Researcher: The target is an HTH iclR-type domain-containing protein, or possibly one domain of it: MGRKKGFDERKIGKIVSVLAANPDGAWVRQIAKQAGYSPPTITHYVEGILAPLVEDTSLGTGKPLLRVIRLKPFVLEKLQEGKDLRHIMKILRLVGKIQ

The starting nanobody, numbered sequentially along its chain, is: QVQLVESGGGLVQAGGSLRLSCAASGYTYPIGFMGWFRQAPGKEREGVAAMIISNGITLYADSVKGRFTISRDKGKNTVYLQMDSLKPEDTATYYCAAGEFSRRSFPFFHWGQGTQVTVSS

The two are predicted to dock like this:
Amino acid sequence: MGRKKGFDERKIGKIVSVLAANPDGAWVRQIAKQAGYSPPTITHYVEGILAPLVEDTSLGTGKPLLRVIRLKPFVLEKLQEGKDLRHIMKILRLVGKIQ
Amino acid sequence: QVQLVESGGGLVQAGGSLRLSCAASGYTYPIGFMGWFRQAPGKEREGVAAMIISNGITLYADSVKGRFTISRDKGKNTVYLQMDSLKPEDTATYYCAAGEFSRRSFPFFHWGQGTQVTVSS
């Protein structure tokens, strides 16, 4: 995975923390409010560096944006075990290659 | 395959009320949200109201806040839209939509056939 231009580790941590606190899912507006970032920022992270970590139910188009995000159950489980995001991403990438 | 069955549309005078209903069936993954969208002639489809099914948390378009209420049947994937204080601007085809979660974060987004709501002055 490595660091990608346009993604801030502080923002990653805050967004993932909000998602972990809402295991059943949250609206993009709720994530934005709780993490302290704009809805476009949340969308940028969810569609980019966080995409492998989340399940996402979205409209595709239209306004207001109606989109529900949650951590993949596996990701939530590993975070609760104390694993860090870098490690979890490596596991997910390796499983995807094997499969 | 997911099926969404809407009902409750019709013709009503301004200031009146209607209640729409939508039932989902045939889903493979848990339903993440259900909601209502509308499309007037010549306009893009827009979100009206939606609910995260597992926890009941709602979201409304600003144009309908305080007038429309989304609710659900407990234990079923059925949602309702109570529409009060209707305005001619609310005239549109109203669609039920449902989004399934997936293991791979592929959004599964399903639409109903739509029901016409016409608000006369």
């Amino acid at each position: 995975m490595g660091r990608k231009k346009g993604f801030d580790e502080r923002k990653i941590g805050k967004i993932v923390s909000v998602l972990a606190a809402n295991p059943d899912g949250a609206w993009v507006r709720q994530i934005a409010k709780q993490a302290g970032y704009s809805p476009p920022t949340i969308t940028h992270y969810v569609e980019g560096i966080l995409a492998p970590l989340v399940e996402d139910t979205s409209l595709g188009t239209g306004k207001p944006l109606l989109r529900v995000i949650r951590l993949k159950p596996f990701v939530l489980e590993k975070l609760q075990e104390g694993k860090d995001l870098r490690h979890i991403m490596k596991i997910l990438r390796l499983v995807g290659k094997i499969q | 395959q997911v099926q969404l069955v809407e009902s409750g549309g019709g013709l009503v005078q301004a200031g009146g009320s209607l209640r729409l209903s939508c039932a989902a069936s045939g889903y493979t993954y848990p339903i993440g949200f259900m909601g209502w969208f509308r499309q007037a002639p010549g306009k893009e489809r827009e979100g009206v109201a939606a609910m995260i099914i597992s926890n009941g948390i709602t979201l409304y378009a600003d144009s309908v806040k305080g007038r429309f209420t989304i609710s659900r049947d407990k234990g079923k994937n059925t949602v309702y839209l109570q529409m009060d204080s209707l305005k001619p601007e609310d005239t549109a085809t109203y669609y039920c939509a449902a989004g399934e979660f997936s293991r791979r974060s592929f959004p599964f987004f399903h639409w109903g056939q739509g029901t016409q709501v016409t608000v006369s002055s």

Modeller: All structures and binding changes here are computed predictions, not measurements.

Researcher: The first design is Phe101→Asp + Phe109→Trp, in the binder's CDR3 loop. Phe101 packs against target Val68 and Arg70, and Phe109 against target Leu59. How is the predicted favourability of binding affected?

Modeller: It goes up, making this the parent sequence. Asp101 forms a salt bridge with target Arg70, while Trp109 keeps the packing and hydrogen-bonds to target Thr57. Binder Arg103 also pairs with target Asp24. These polar partnerships probably help, though neither swap can be credited alone.

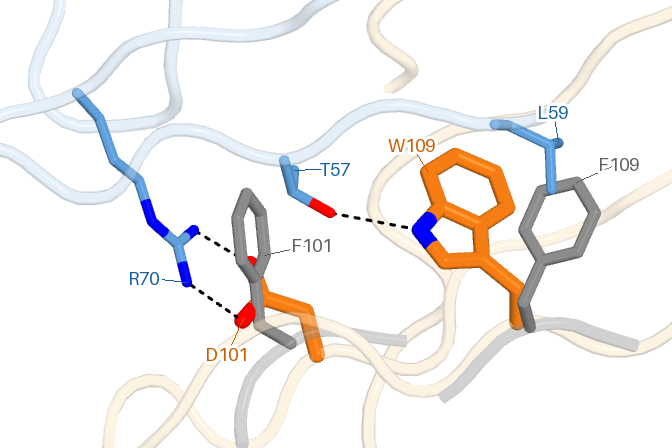
Phe101→Asp + Phe109→Trp near target Thr57, Leu59 and Arg70, with old side chains gray, new ones orange and target residues blue. These views use one predicted model apiece and draw its polar contacts as dashes; the discussion ignores those that don't recur across predictions.

Researcher: Pro30→Ser + Gly99→Phe changes CDR1 and CDR3 residues with no steady target contact. Would you keep or drop it?

Modeller: Drop it; predicted binding suffers badly, and no reliable pose emerges. Contacts don't explain this, but proline and glycine may set the shapes of these loops.

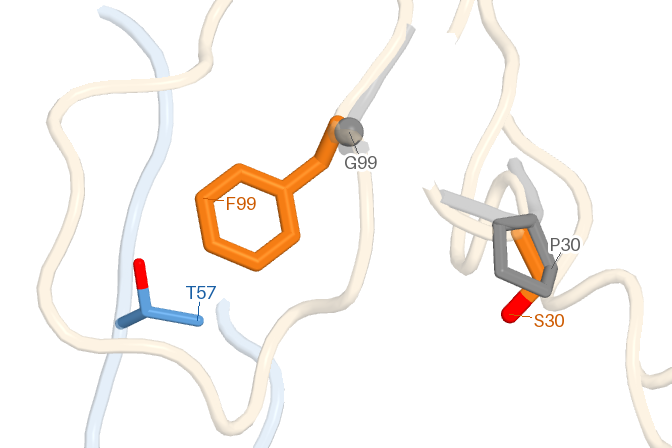
Pro30→Ser + Gly99→Phe, with target Thr57.

Researcher: Take Ile52→Lys + Leu59→Tyr + Gly99→Phe. In CDR2, Ile52 touches target Gly25 and Trp27, and binder Leu59 touches target Trp27 and Leu66. Which direction does predicted binding move?

Modeller: Sharply downward, without a dependable pose. Two hydrophobic neighbours of the target's tryptophan change along with the glycine, so the cause is unclear.

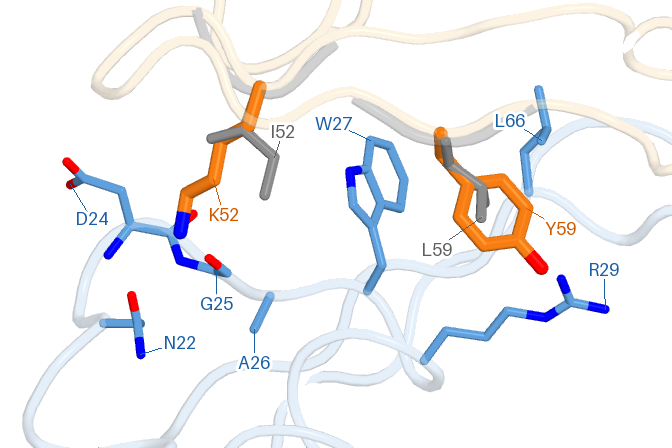
Ile52→Lys and Leu59→Tyr around target Asp24, Trp27 and Leu66.

Researcher: Identify the predicted impact of just Ile52→Lys + Leu59→Tyr, replacing those same Trp27 neighbours.

Modeller: Binding strength decreases greatly, and the placement is again uncertain. The CDR2 pair is therefore enough without Phe99, though its members aren't separated.

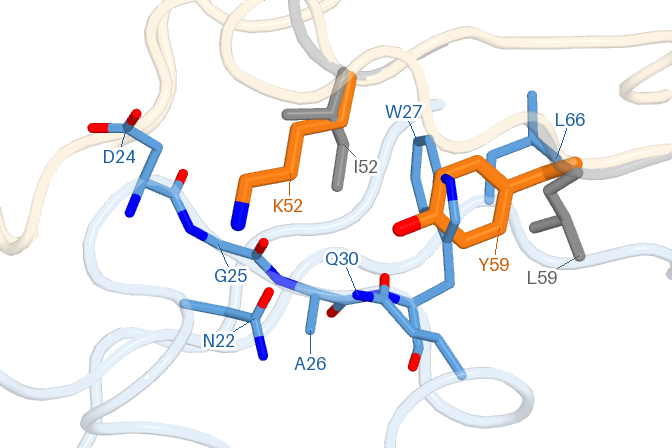
Ile52→Lys + Leu59→Tyr near target Gly25, Trp27 and Gln30.

Researcher: Asn55→Asp + Ile57→Asp + Leu59→Tyr is all in CDR2. Asn55 has no stable contact, Ile57 touches target Gln30 and hydrogen-bonds through its backbone to target Trp27, and binder Leu59 flanks that tryptophan. How does predicted favourability respond?

Modeller: It falls steeply, with no convincing pose. The added negative charge might be poorly matched near target Asp24, or the tyrosine might be too bulky.

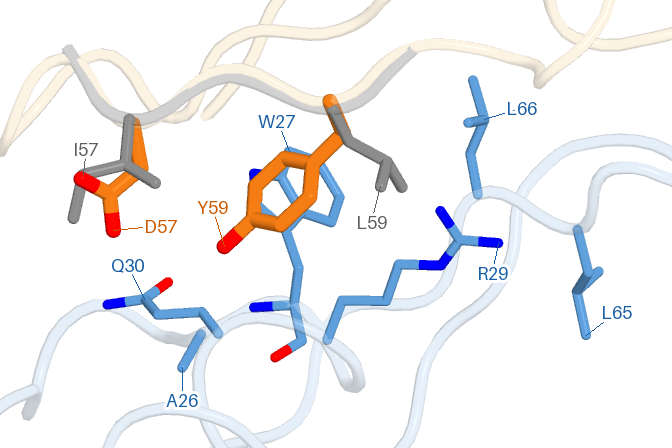
Ile57→Asp and Leu59→Tyr beside target Trp27, Arg29 and Gln30.

Researcher: Ile52→Lys + Leu59→Tyr + Phe106→Leu replaces the Trp27 neighbours and a CDR3 ring resting on target Glu55. Keep or drop?

Modeller: Drop it; modelled binding is far poorer and the pose unresolved. The CDR2 pair does that already, so this says little about Leu106.

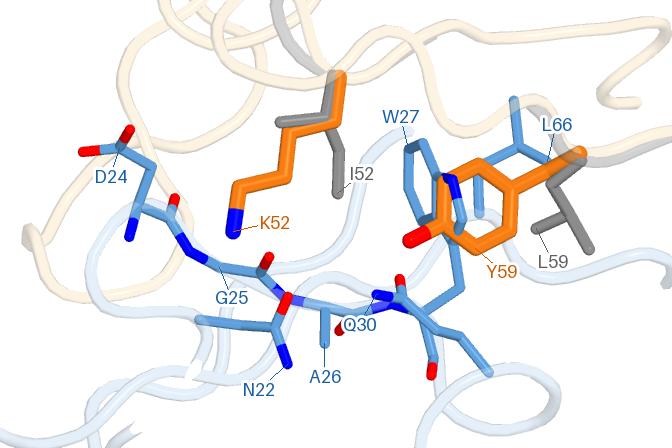
Ile52→Lys and Leu59→Tyr near target Ala26, Trp27 and Leu66.

Researcher: In Met51→Phe + Ser105→Phe, CDR2's Met51 only grazes target Trp27, and CDR3's Ser105 brushes target Glu55 and Arg70. Which way does predicted binding go?

Modeller: Far downward, with no trustworthy arrangement. Such light contacts don't account for it; the large rings may disturb the nanobody's own shape.

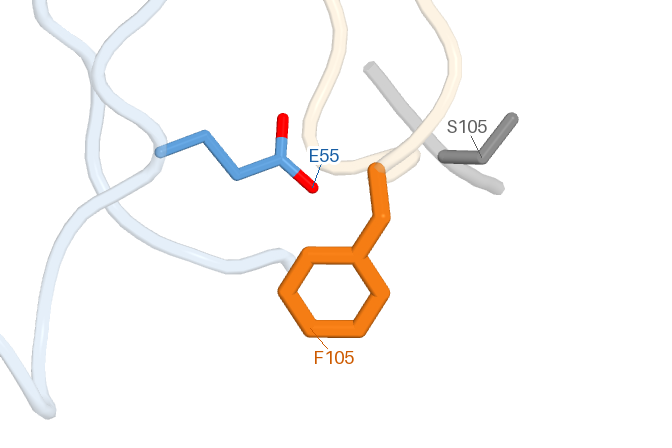
Ser105→Phe beside target Glu55.

Researcher: Consider Ile52→Gly + Ser54→His + Ile57→Tyr. The isoleucines meet target Trp27, and Ser54 hydrogen-bonds to target Asp24. What is the predicted impact on binding strength?

Modeller: It decreases greatly, and the binder isn't confidently placed. Glycine leaves no side chain to cover Trp27, while the larger rings could crowd CDR2.

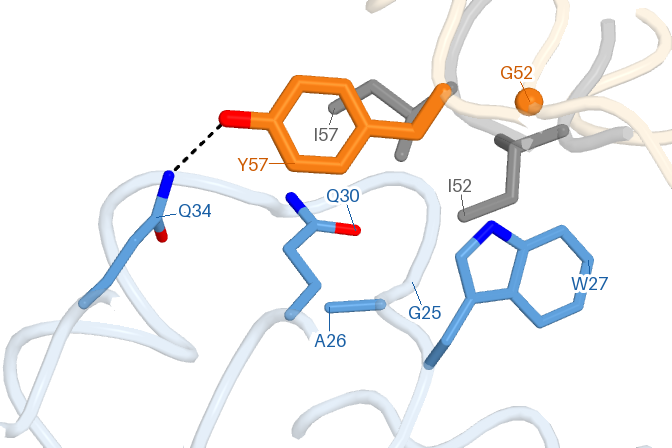
Ile52→Gly and Ile57→Tyr near target Gly25, Trp27 and Gln30.

Researcher: With Ile57→Ala + Trp109→Glu, Ile57 starts against target Trp27 and Gln30, and Trp109 against target Thr57 and Leu59. How is computed favourability affected?

Modeller: It goes down, and the pose is doubtful. Alanine offers less surface, and glutamate probably makes a poor partner for the target's leucine.

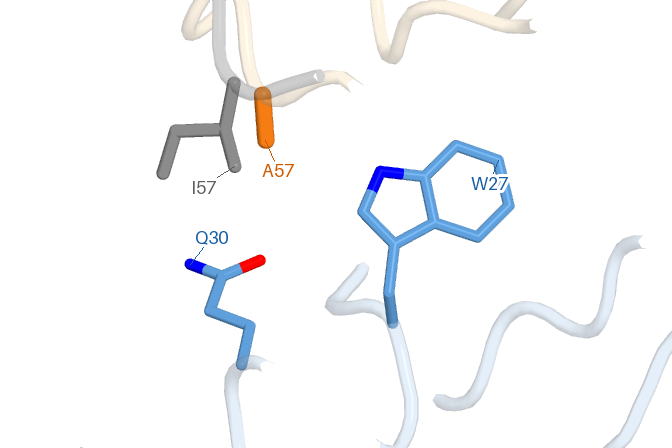
Ile57→Ala beside target Trp27 and Gln30.

Researcher: Now Ile52→Lys + Asn55→Asp + Ile57→Asp. Ile52 lies on target Gly25 and Trp27, Asn55 has no steady partner, and Ile57 meets target Trp27 and Gln30. Would you keep or drop it?

Modeller: Keep it; predicted binding improves, and this becomes the parent sequence. Lys52 still packs on Trp27, but also forms a salt bridge with target Asp24 and hydrogen bonds to target Asn22, Gln30 and the Gly25 backbone. Asp55 hydrogen-bonds to Gln30, and Asp57 to Trp27. This network apparently outweighs the salt bridges lost by binder Asp62 and Arg103.

Lysine suits the site because its hydrocarbon stem can cover a ring while its charged tip reaches polar groups. Earlier designs with these swaps all carried Tyr59, so either the tyrosine interfered or the lysine and aspartates need each other.

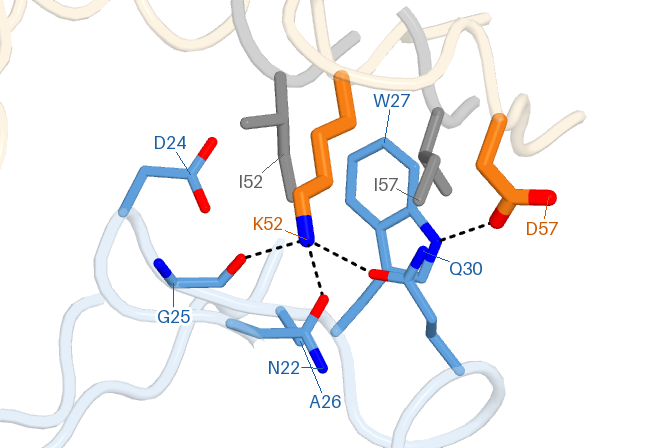
Ile52→Lys and Ile57→Asp among target Asn22, Asp24, Trp27 and Gln30.

Researcher: Next is Asp55→Ser + Phe106→Tyr. Asp55 bonds to target Gln30, and Phe106 now rests on target Glu55, Thr57, Val68, Ile69 and Arg70. Where does predicted binding move?

Modeller: Downward. Ser55 has no steady contact, Tyr106 merely skims Glu55, and binder Lys52 loses its bond to Gln30. Serine may be too short, and the pocket may lack room for tyrosine's hydroxyl.

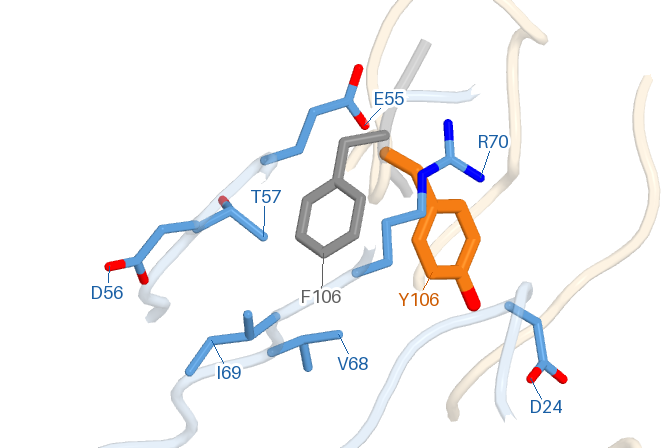
Phe106→Tyr near target Glu55, Thr57, Val68 and Arg70.

Researcher: Lys52→Met + Trp109→Phe changes the lysine paired with target Asp24 and the ring now covering target Leu59, Leu66 and Val68. Identify the predicted impact.

Modeller: Binding strength decreases sharply, leaving no credible pose. Methionine resembles lysine's stem but lacks its charged tip, a plausible cause, though it isn't tested alone.

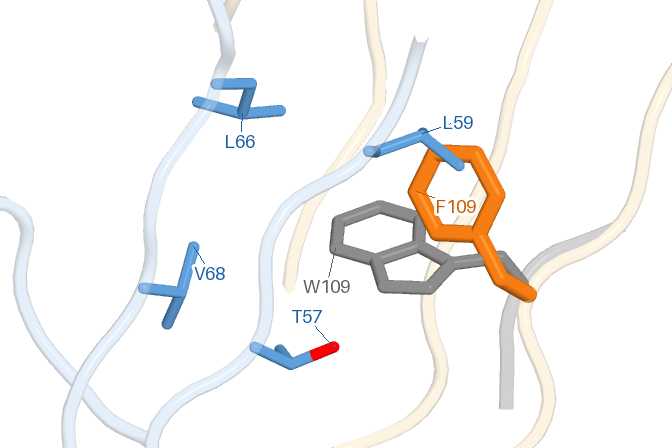
Trp109→Phe beside target Leu59, Leu66 and Val68.

Researcher: Asp55→Leu + Phe106→Ser replaces the partner of target Gln30 and the ring spanning the target's strands. What happens to predicted favourability?

Modeller: It goes far down. Leu55 only brushes target Asn22 and Gln30, and Ser106 hardly reaches target Glu55. New backbone bonds to target Thr61 and Lys63 apparently can't make up for the lost hydrogen bond and aromatic packing.

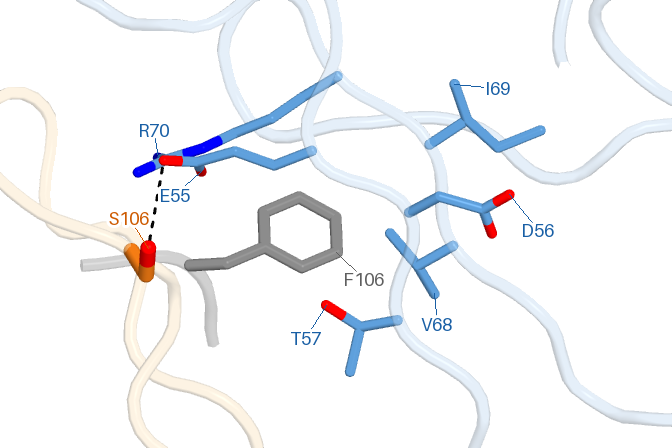
Phe106→Ser near target Glu55, Val68, Ile69 and Arg70.

Researcher: In Ser54→Asn + Leu59→Asp, Ser54 bonds to target Asp24 and binder Leu59 leans on target Trp27. Keep or drop?

Modeller: Drop it; predicted binding suffers heavily. Asp59 gains a salt bridge with target Arg29 and touches target Trp27 and Leu65, but Asn54 scarcely meets Asp24, and binder Asp57 loses its hydrogen bond to Trp27. The new charge pair seems not to repay the disruption.

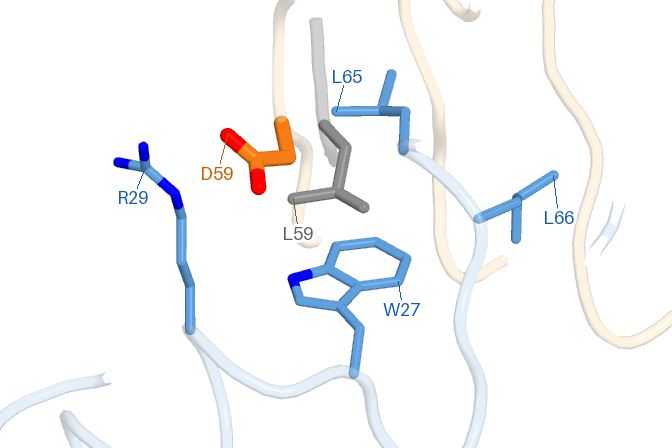
Leu59→Asp among target Trp27, Arg29 and Leu65.

Researcher: Take Lys52→Tyr + Ser105→Gly + Trp109→Leu. Lys52 centres the polar network, Ser105 makes a backbone bond to target Arg70, and Trp109 covers the target's leucines. Which direction does modelled binding take?

Modeller: Steeply downward, and the binder docks differently. Tyr52 sits by target Trp27, Arg29, Pro64 and Leu65, Leu109 moves to target Gly25, Ala26 and Val68, and Gly105 grazes target Gln34. Losing anchors in both loops probably permits the shift.

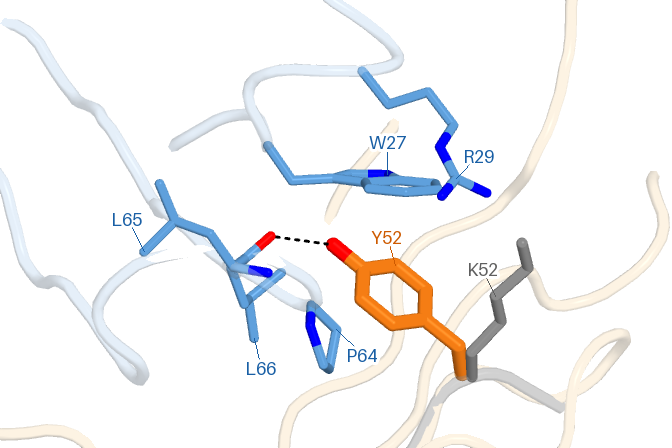
Lys52→Tyr near target Trp27, Arg29, Pro64 and Leu65.

Researcher: Lys52→Gln + Leu59→His + Ser102→Gly changes two residues on target Trp27, and a CDR3 serine whose backbone bonds to target Arg70. What is the predicted impact?

Modeller: Binding strength decreases greatly, with no reliable placement. Glutamine can't form lysine's salt bridge, histidine is more polar than leucine, and glycine may loosen CDR3; any could contribute.

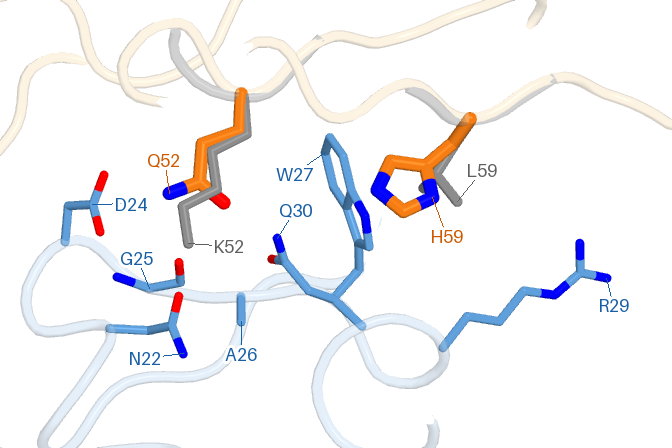
Lys52→Gln and Leu59→His around target Asp24, Trp27 and Arg29.

Researcher: For Ala50→Gln + Lys52→Thr, CDR2's Ala50 tucks against target Trp27 and Leu66, and Lys52 reaches target Asn22, Asp24 and Gln30. How is predicted favourability affected?

Modeller: It plunges, and the pose is uncertain. Glutamine may overfill a small hydrophobic space, while threonine lacks lysine's reach and charge.

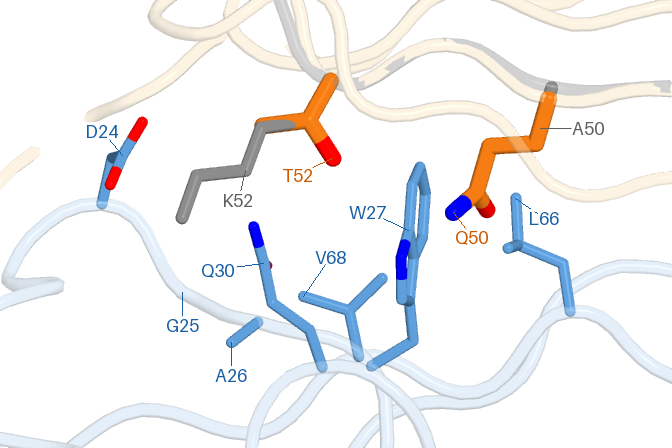
Ala50→Gln + Lys52→Thr near target Asp24, Trp27 and Leu66.

Researcher: Consider Asp101→Asn + Trp109→Phe. Asp101 pairs with target Arg70 but also sits against the like-charged target Asp24. Trp109 covers target Leu59, Leu66 and Val68. Keep or drop?

Modeller: Keep it; predicted binding improves, giving a new parent sequence. Asn101 hydrogen-bonds to Asp24's backbone, and Phe109 still covers both leucines. Binder Arg103 gains a backbone bond to Arg70, packing on target Pro73 and a salt bridge with target Glu77. Relieving repulsion may be worth more than the old salt bridge, though the swaps aren't separated. Phe109's acceptability here also points to Met52 as the earlier problem.

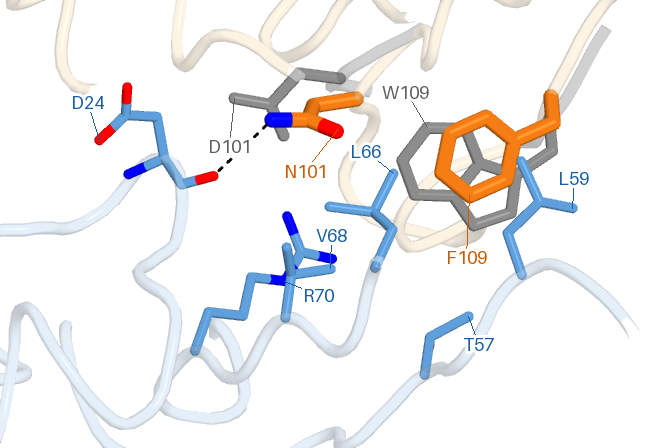
Asp101→Asn + Trp109→Phe near target Asp24, Leu59, Leu66 and Arg70.

Researcher: In Leu59→Tyr + Glu100→Leu, binder Leu59 touches target Trp27 and Leu65, while CDR3's Glu100 has no steady contact. Which way does predicted binding move?

Modeller: Downward. Tyr59 adds packing on target Pro64 and Leu66 and bonds to Pro64's backbone, while Leu100 finds no partner. However, binder Glu44 loses its bond to target Thr61, Arg103 its bond to target Arg70, and Pro107 its contact with target Val68. The larger ring may gain locally while unsettling the wider fit, though Leu100 could contribute.

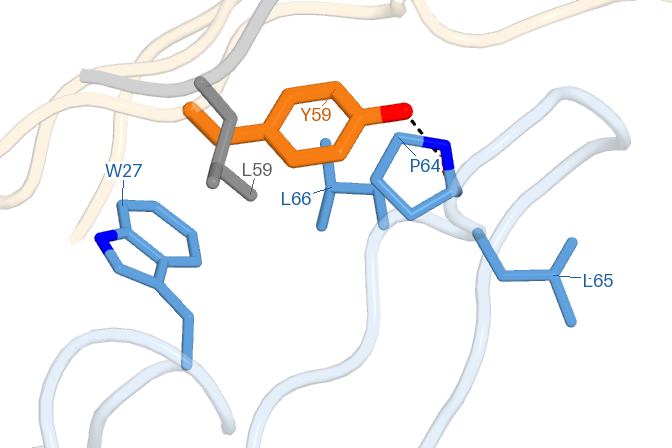
Leu59→Tyr among target Trp27, Pro64, Leu65 and Leu66.

Researcher: Which design is best overall?

Modeller: The one carrying Ile52→Lys + Asn55→Asp + Ile57→Asp + Phe101→Asn relative to the start, with position 109 back at phenylalanine. Its predicted binding is far better than the starting nanobody's, though confidence in the interface is only moderate.

Its sequence is: QVQLVESGGGLVQAGGSLRLSCAASGYTYPIGFMGWFRQAPGKEREGVAAMKISDGDTLYADSVKGRFTISRDKGKNTVYLQMDSLKPEDTATYYCAAGENSRRSFPFFHWGQGTQVTVSS

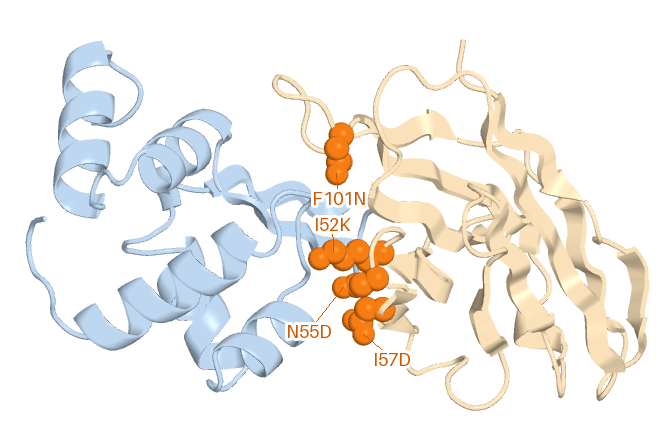
The whole final complex, with the target pale blue, the binder pale orange and side chains differing from the start as orange spheres.

Researcher: What does this target want from a binder?

Modeller: The predictions favor a polar CDR2 network around the target's Asn22, Asp24, Trp27 and Gln30. That means long, positive Lys52, small hydrogen-bonding Ser54, and Asp55 and Asp57 as acceptors, with compact, hydrophobic Ala50 and Leu59 nearby.

On the target's strands, they favor aromatic packing: binder Phe106 against Val68 and Ile69, and phenylalanine or tryptophan at binder position 109 over the leucines, supported by binder Phe33 and Phe37. Neutral, polar Asn101 suits the space near target Asp24, and binder Arg103 complements target Glu77.

They disfavor replacing Lys52 with an uncharged residue once that network exists, putting a ring or charge at binder position 59, and changing Phe106. Bulky additions at positions with little target contact also accompany weaker predicted binding. Because the swaps come in groups, these preferences are firmer for combinations than for any single residue.